A binder for this site on an acyl-CoA thioester hydrolase from Caldanaerobius faced a mixed chemical problem. Nonpolar side chains on strands and loops offered a surface to bury, but among them lay charged residues and exposed backbone groups, which need polar partners or continued access to water.

Target sequence: MHTTKVRVRYAETDQMGVAYNVNYFIWFEVGRTEYMRDINIPYSLLEKKGIFMPVVENHCRYIKPALYDQLLTINTKITELRAASIKFQYEILDGEELLAEGYVKLAFTDKNMRPINMKKMYADLWEILDKYCEDDE

Starting nanobody (VHH): EVQLVESGGGLVQAGGSLRLSCAASGSIGNILFMGWYRQAPGKQRVVVASISSGGGTMYSNSVKGRFTISRDNAKNTVYLQMNSLKPEDTAVYYCWLFLSTGREYWGQGTQVTVSS

Computed backbone of the complex, before any changes:
């Protein structure tokens, strides 16, 4: 599991200081990109190799609203890894309080949307991702 | 196994419209993306539009604003509405999908010809 922090900014909230729902997916992206950086597979490395990760689907369950100036904890884990896809799961917290949870499923493709079999074509990267994959209990 | 059958191609004058259909049959459980590619004579096959299993759409810059991809889940069918057609849109159009395993499936192709 990977952890990072973000501060809720004024631009991310309405006039009541309540975060807009779209920002939760941006915060998921922050968690995912920092996770990948910390395991030495940053998005920039993947893109230099011609590997892209378009979103297949995403989901967020809103439990309690995030508010302006809160310091959020984003917990990120890999929960599913397939030859041409990956799934990340997320929790967003204020201290110990769970505010949101969700997931993002992404494909591995080239720039022309053709699938990349990561296990076959990039075995070294696949092995790192598989090592960090935390299948659901 | 997945089979894809395209229909709706033809000859149309510039500025006209066509609607392509592609019916998917077989074991369609792990689809990540469905979409349309096209291949003009002497050119590489390139993506035109795609739609993810989650409903997100993507368009190549050359068709953005003119073409619309959609799907009917009940019929396992994907559509490409092509408006404001140009001679440069002349190509064989292929229905396509791929699975989480990395396997791809292609239709037979349907010809679209846009006369000036």
């Amino acid at each position: 599991m990977h952890t990072t922090k973000v501060r809720v900014r004024y631009a991310e909230t309405d006039q009541m200081g309540v975060a807009y729902n779209v920002n939760y997916f941006i915060w998921f992206e922050v968690g995912r990109t920092e996770y990948m950086r910390d395991i030495n597979i940053p998005y920039s490395l993947l893109e230099k190799k011609g590997i892209f990760m378009p979103v297949v689907e995403n989901h967020c369950r809103y439990i309690k609203p995030a508010l302006y100036d809160q310091l959020l904890t984003i917990n990120t884990k890999i929960t599913e890894l397939r030859a041409a896809s990956i799934k990340f799961q997320y929790e967003i917290l204020d201290g110990e309080e769970l505010l949101a949870e969700g997931y993002v499923k992404l494909a591995f493709t080239d720039k022309n949307m053709r699938p990349i079999n990561m296990k076959k074509m990039y075995a070294d990267l696949w092995e790192i991702l598989d090592k960090y994959c935390e299948d659901d209990e | 196994e997945v089979q894809l059958v395209e229909s709706g191609g033809g000859l149309v004058q510039a500025g006209g419209s066509l609607r392509l259909s592609c019916a998917a049959s077989g074991s369609i459980g792990n689809i990540l993306f469905m979409g349309w590619y096209r291949q003009a004579p002497g050119k590489q096959r390139v993506v035109v539009a795609s739609i993810s299993s989650g409903g997100g759409t993507m368009y190549s810059n050359s068709v953005k604003g003119r073409f619309t991809i959609s799907r009917d889940n009940a019929k396992n069918t994907v559509y490409l509405q092509m408006n404001s057609l140009k001679p440069e849109d002349t190509a064989v159009y292929y229905c396509w999908l791929f699975l989480s395993t990395g396997r791809e499936y292609w239709g037979q192709g349907t010809q679209v010809t846009v006369s000036s």

Residues are numbered sequentially along each chain, not by an antibody scheme. All structures and effects on binding were computed, and none was tested by experiment.

In the starting model, the binder's CDR1 covered target V56 and A107, CDR2 hydrogen-bonded to the V56 backbone, and CDR3 and the framework met the target loop from N112 to P115. Each candidate carried one replacement in the binder and was compared with the template, the best design up to that point.

The first candidate, L32I, changed a CDR1 leucine that lay against target strand residues V56, S85 and A107. It ranked far lower, and the binder could not be placed reliably. Isoleucine is just as nonpolar but branches nearer the backbone, so the position probably depended on shape.

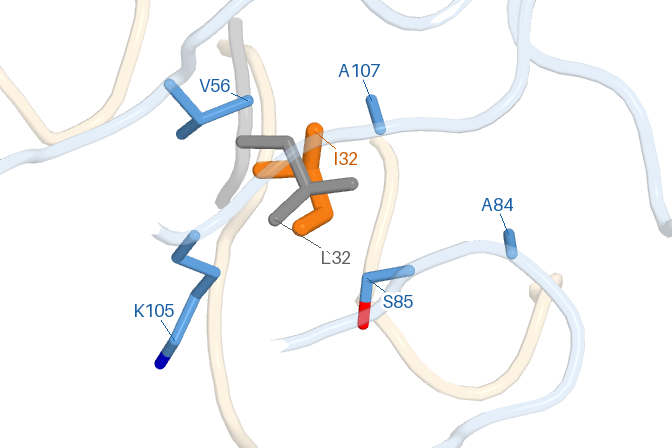
L32I beside target V56, S85 and A107, with the old side chain gray, the new one orange and target residues blue. Only one of the repeated predictions is pictured each time, with dashes for its possible hydrogen bonds; the text counts only contacts that most of the models share.

M58K replaced a CDR2 methionine that only grazed target M113. The modelled interface improved, and this candidate became the template. The lysine made no persistent contact with the target, so the contacts left the gain unexplained.

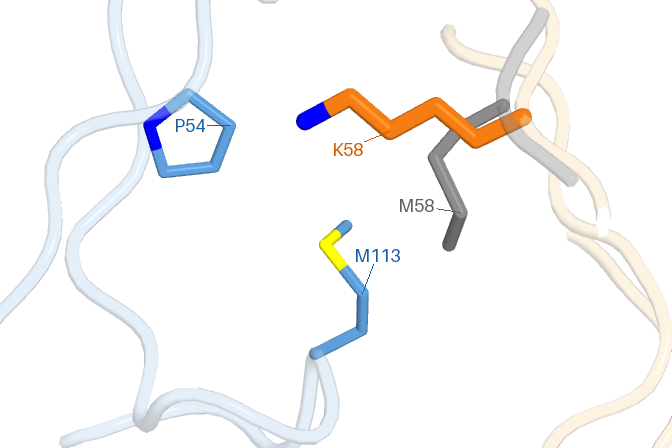
M58K near target P54 and M113.

In CDR3, F98Y added a hydroxyl to a ring resting on target A107, T109 and P115. The replacement was predicted to be strongly deleterious, and no dependable binding arrangement emerged. This largely nonpolar patch may have had little room for an added polar group.

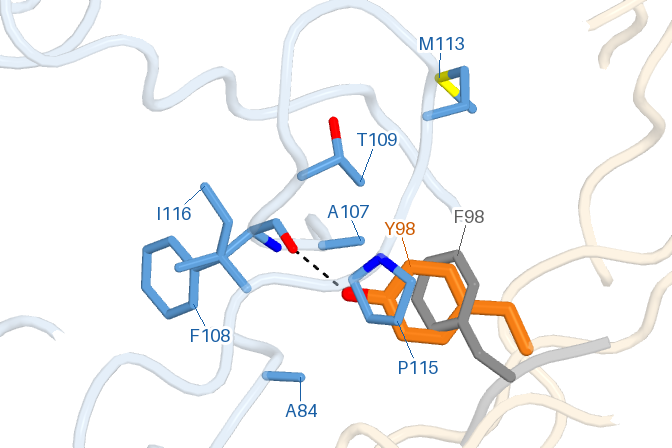
F98Y among target A107, T109 and P115.

E104L removed a CDR3 glutamate that lay against target R114 and P115 and formed a salt bridge with the arginine. Predicted binding weakened sharply, leaving the binder's position uncertain. Leucine cannot pair with a positive charge, which suggested that the salt bridge mattered.

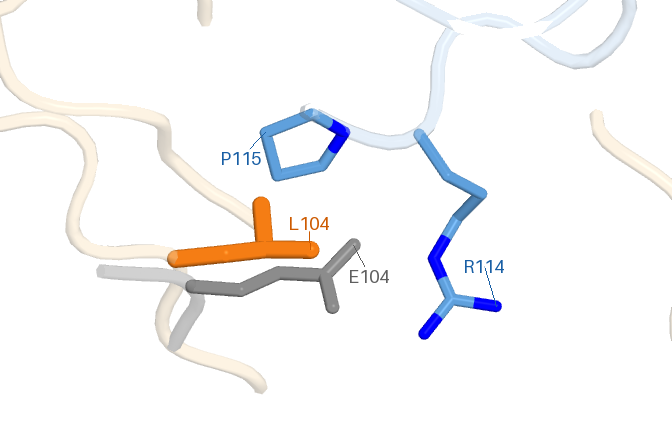
E104L, laid onto the earlier design's pose, beside target R114 and P115.

S53Y enlarged a CDR2 serine at the margin of target V56 and E57. The modelled interface deteriorated greatly. The tyrosine leaned on target E57 and binder F98 reached target A84, but binder Y37 lost its hydrogen bond to target N112, while binder W96 and F98 left target M113 and A107, respectively. The ring apparently gained an edge contact at the expense of central ones.

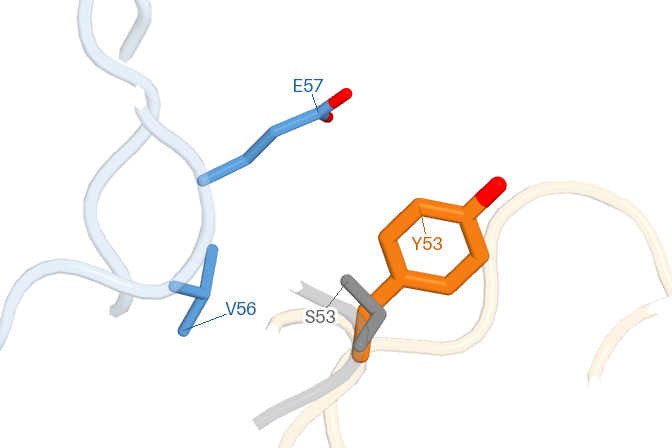
S53Y next to target V56 and E57.

N30Y altered a CDR1 asparagine with no lasting target contact. This candidate ranked far below the template. The tyrosine hydrogen-bonded to target E57 and met K105, but binder L32 and F33 slid from target V56 and P54 toward other partners, and the bond from binder Y37 to target N112 disappeared. Reaching the new residues seemed to disturb the seating of CDR1.

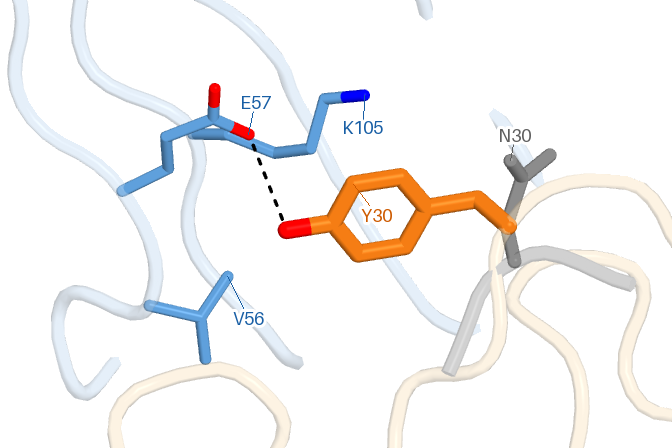
N30Y with target V56, E57 and K105.

G102Y put an aromatic ring on a CDR3 glycine that brushed target A84 and P115. It was predicted to destabilize the complex severely, and the model settled on no clear pose. The ring may have been too large for the space between the loops.

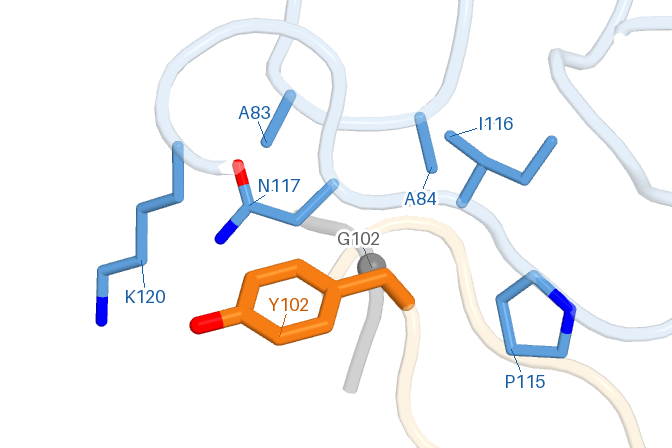
G102Y near target A83, A84, P115 and N117.

S50A took the hydroxyl from a CDR2 serine in marginal contact with target M113. The replacement was predicted to be beneficial, and the template now carried S50A/M58K. The alanine itself remained barely in contact, but binder K58 now lay against target M113. Removing a polar group may have made the surroundings more hospitable to that methionine.

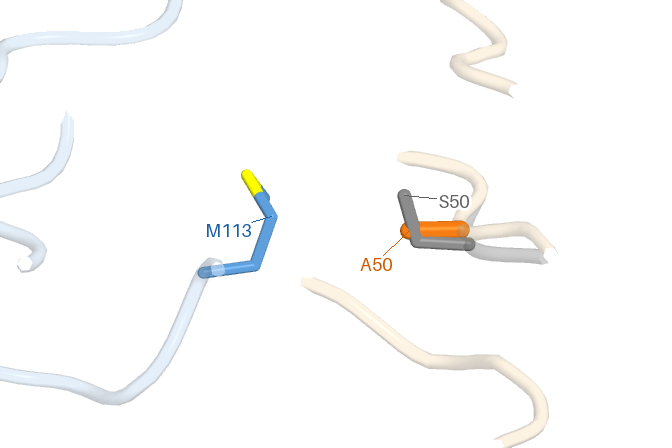
S50A beside target M113.

G54W changed the CDR2 glycine whose backbone hydrogen-bonded to that of target V56. The candidate ranked much lower. Tryptophan covered target P54, V56, A107 and M113, but the backbone bond was lost and the binder shifted, taking its L32 off target V56 and S85 and its F33 off target P54. The indole probably competed for a surface that CDR1 already occupied.

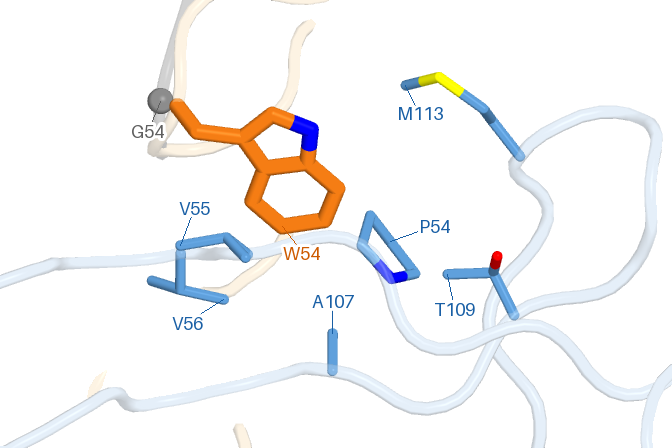
G54W against target P54, V56, A107 and M113, with the old binder laid onto the new pose.

G102E introduced an acid at the CDR3 glycine bordering target A84 and P115. The modelled interface deteriorated. Glutamate hydrogen-bonded to the backbone of target A83 and A84, and binder framework residues R45 and V47 reached target N112. However, binder L32 and F33 both left target A107, and L32 also left target S85. The new polar bonds probably did not repay the lost packing and the cost of stripping water from a charge.

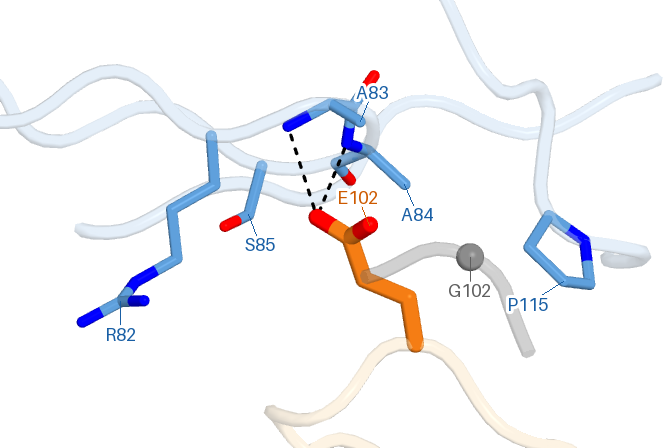
G102E beside target R82, A83, A84 and P115.

S100Q lengthened a CDR3 serine that touched target R82 and shared a backbone hydrogen bond with target A84. Its predicted effect was neutral, and the template was retained. Glutamine kept both interactions and added a hydrogen bond to target K105. Such a bond may be worth little when water can serve the same groups.

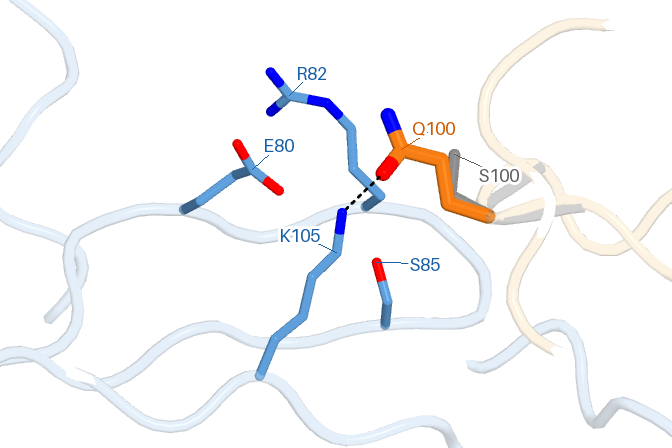
S100Q near target R82, S85 and K105.

T101A trimmed a CDR3 threonine that lightly touched target A83, A84 and N117. This was predicted to weaken binding. Alanine lost the faint contact with target A84, although binder F98 gained one there and binder R45 and V47 bonded to target N112. These changes offered no clear explanation, though the branched threonine may have helped shape the loop.

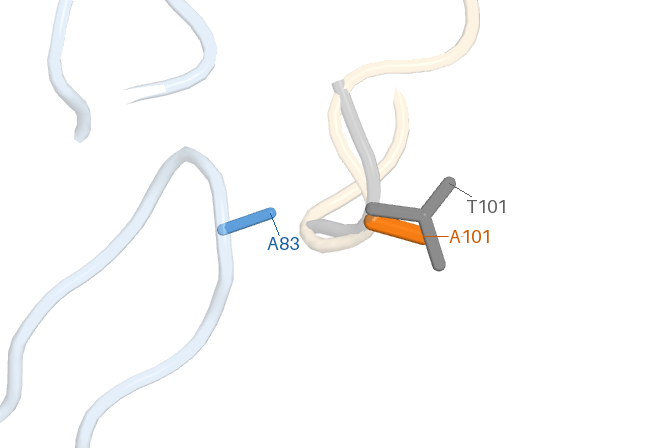
T101A next to target A83.

F98Y was next made on the S50A/M58K template, where the phenylalanine still rested on target A107, T109 and P115. It ranked far lower here too. This time the model showed tyrosine keeping those contacts and hydrogen-bonding to the backbone of target A84 and F108. Binder R45 and V47 bonded to target N112, while binder S100 left target R82. Even with partners, the hydroxyl apparently cost more to accommodate than it returned.

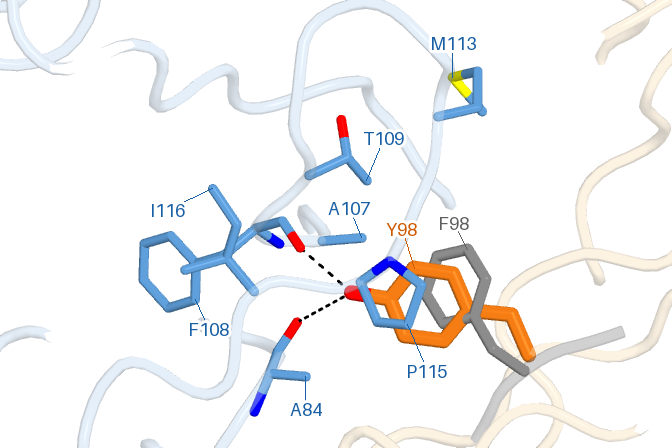
F98Y with target A84, A107, F108, T109 and P115.

G102S gave a small polar side chain to the CDR3 glycine skirting target A84 and P115. The ranking was essentially unchanged, so glycine stayed. Serine hydrogen-bonded to target N117, and binder V47 met target N112 and M113. A small, uncharged group evidently fitted without offering a net advantage.

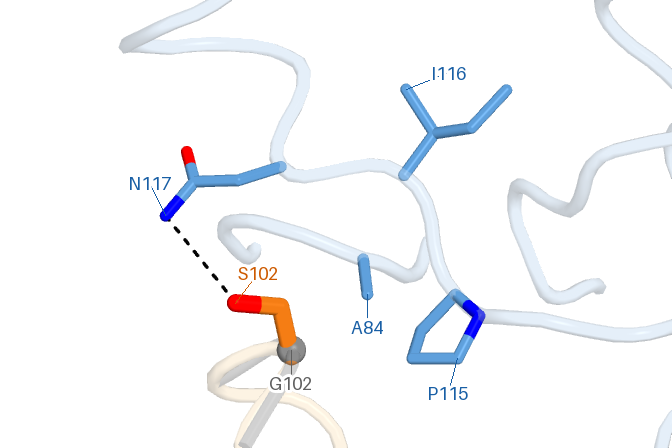
G102S near target A84, P115 and N117.

G102D placed a short acid at the same glycine, at the edge of target A84 and P115. The replacement was predicted to destabilize the complex. Aspartate hydrogen-bonded to target N117 much as serine had, and binder R45 and V47 engaged target N112. Taken with the tyrosine and glutamate results, this suggested that the position tolerated neither bulk nor negative charge well.

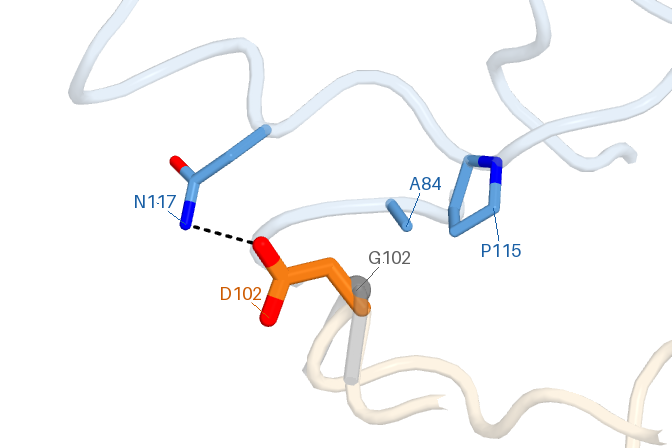
G102D near target A84, P115 and N117.

K58M restored the original CDR2 methionine in place of the lysine now lying against target M113. The modelled interface was about as good as before, and the template kept its lysine. Methionine made the same contact. With alanine at binder position 50, either long side chain seemed adequate, so the earlier advantage of lysine may have depended on its neighbors.

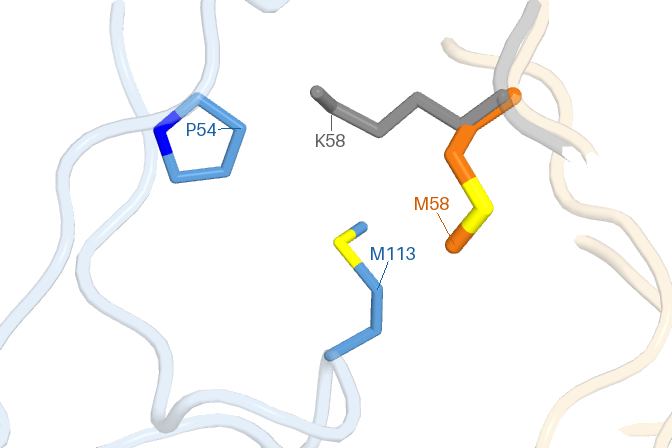
K58M near target P54 and M113.

The best design overall was S50A/M58K, which ranked far above the starting nanobody and had a confidently modelled interface.

Final sequence: EVQLVESGGGLVQAGGSLRLSCAASGSIGNILFMGWYRQAPGKQRVVVAAISSGGGTKYSNSVKGRFTISRDNAKNTVYLQMNSLKPEDTAVYYCWLFLSTGREYWGQGTQVTVSS

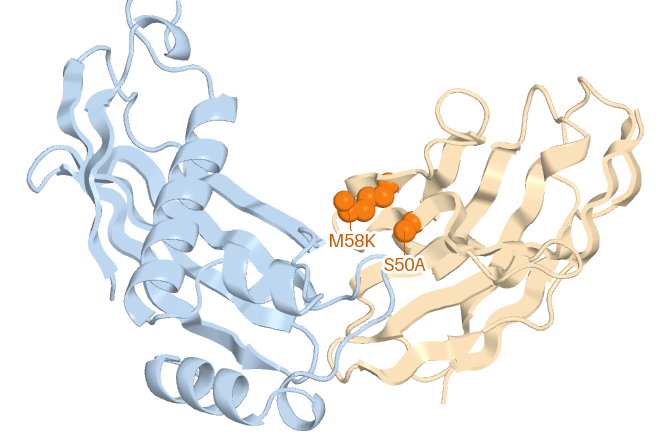
The final complex, with the target pale blue, the binder pale orange and the side chains at S50A and M58K as orange spheres.

The predictions favored a binder that fitted the target's nonpolar patch closely: leucine at 32 against target V56, S85 and A107, phenylalanine at 98 against target A107, T109 and P115, and glutamate at 104 paired with target R114. They also favored glycine at binder 54, bonded to the target V56 backbone. Binder F33, Y37, S52, W96 and W106 completed the modelled interface but were never varied.

Near target M113, the predictions preferred alanine at binder 50, with either lysine or methionine at 58. In CDR3, they accepted serine or glutamine at 100 and glycine or serine at 102, and preferred threonine to alanine at 101. They disfavored large aromatics at binder positions 30, 53, 54 and 102, acids at 102, isoleucine at 32, a ring hydroxyl at 98 and leucine at 104. Throughout, keeping the existing packing and charge pairing was predicted to matter more than adding hydrogen bonds.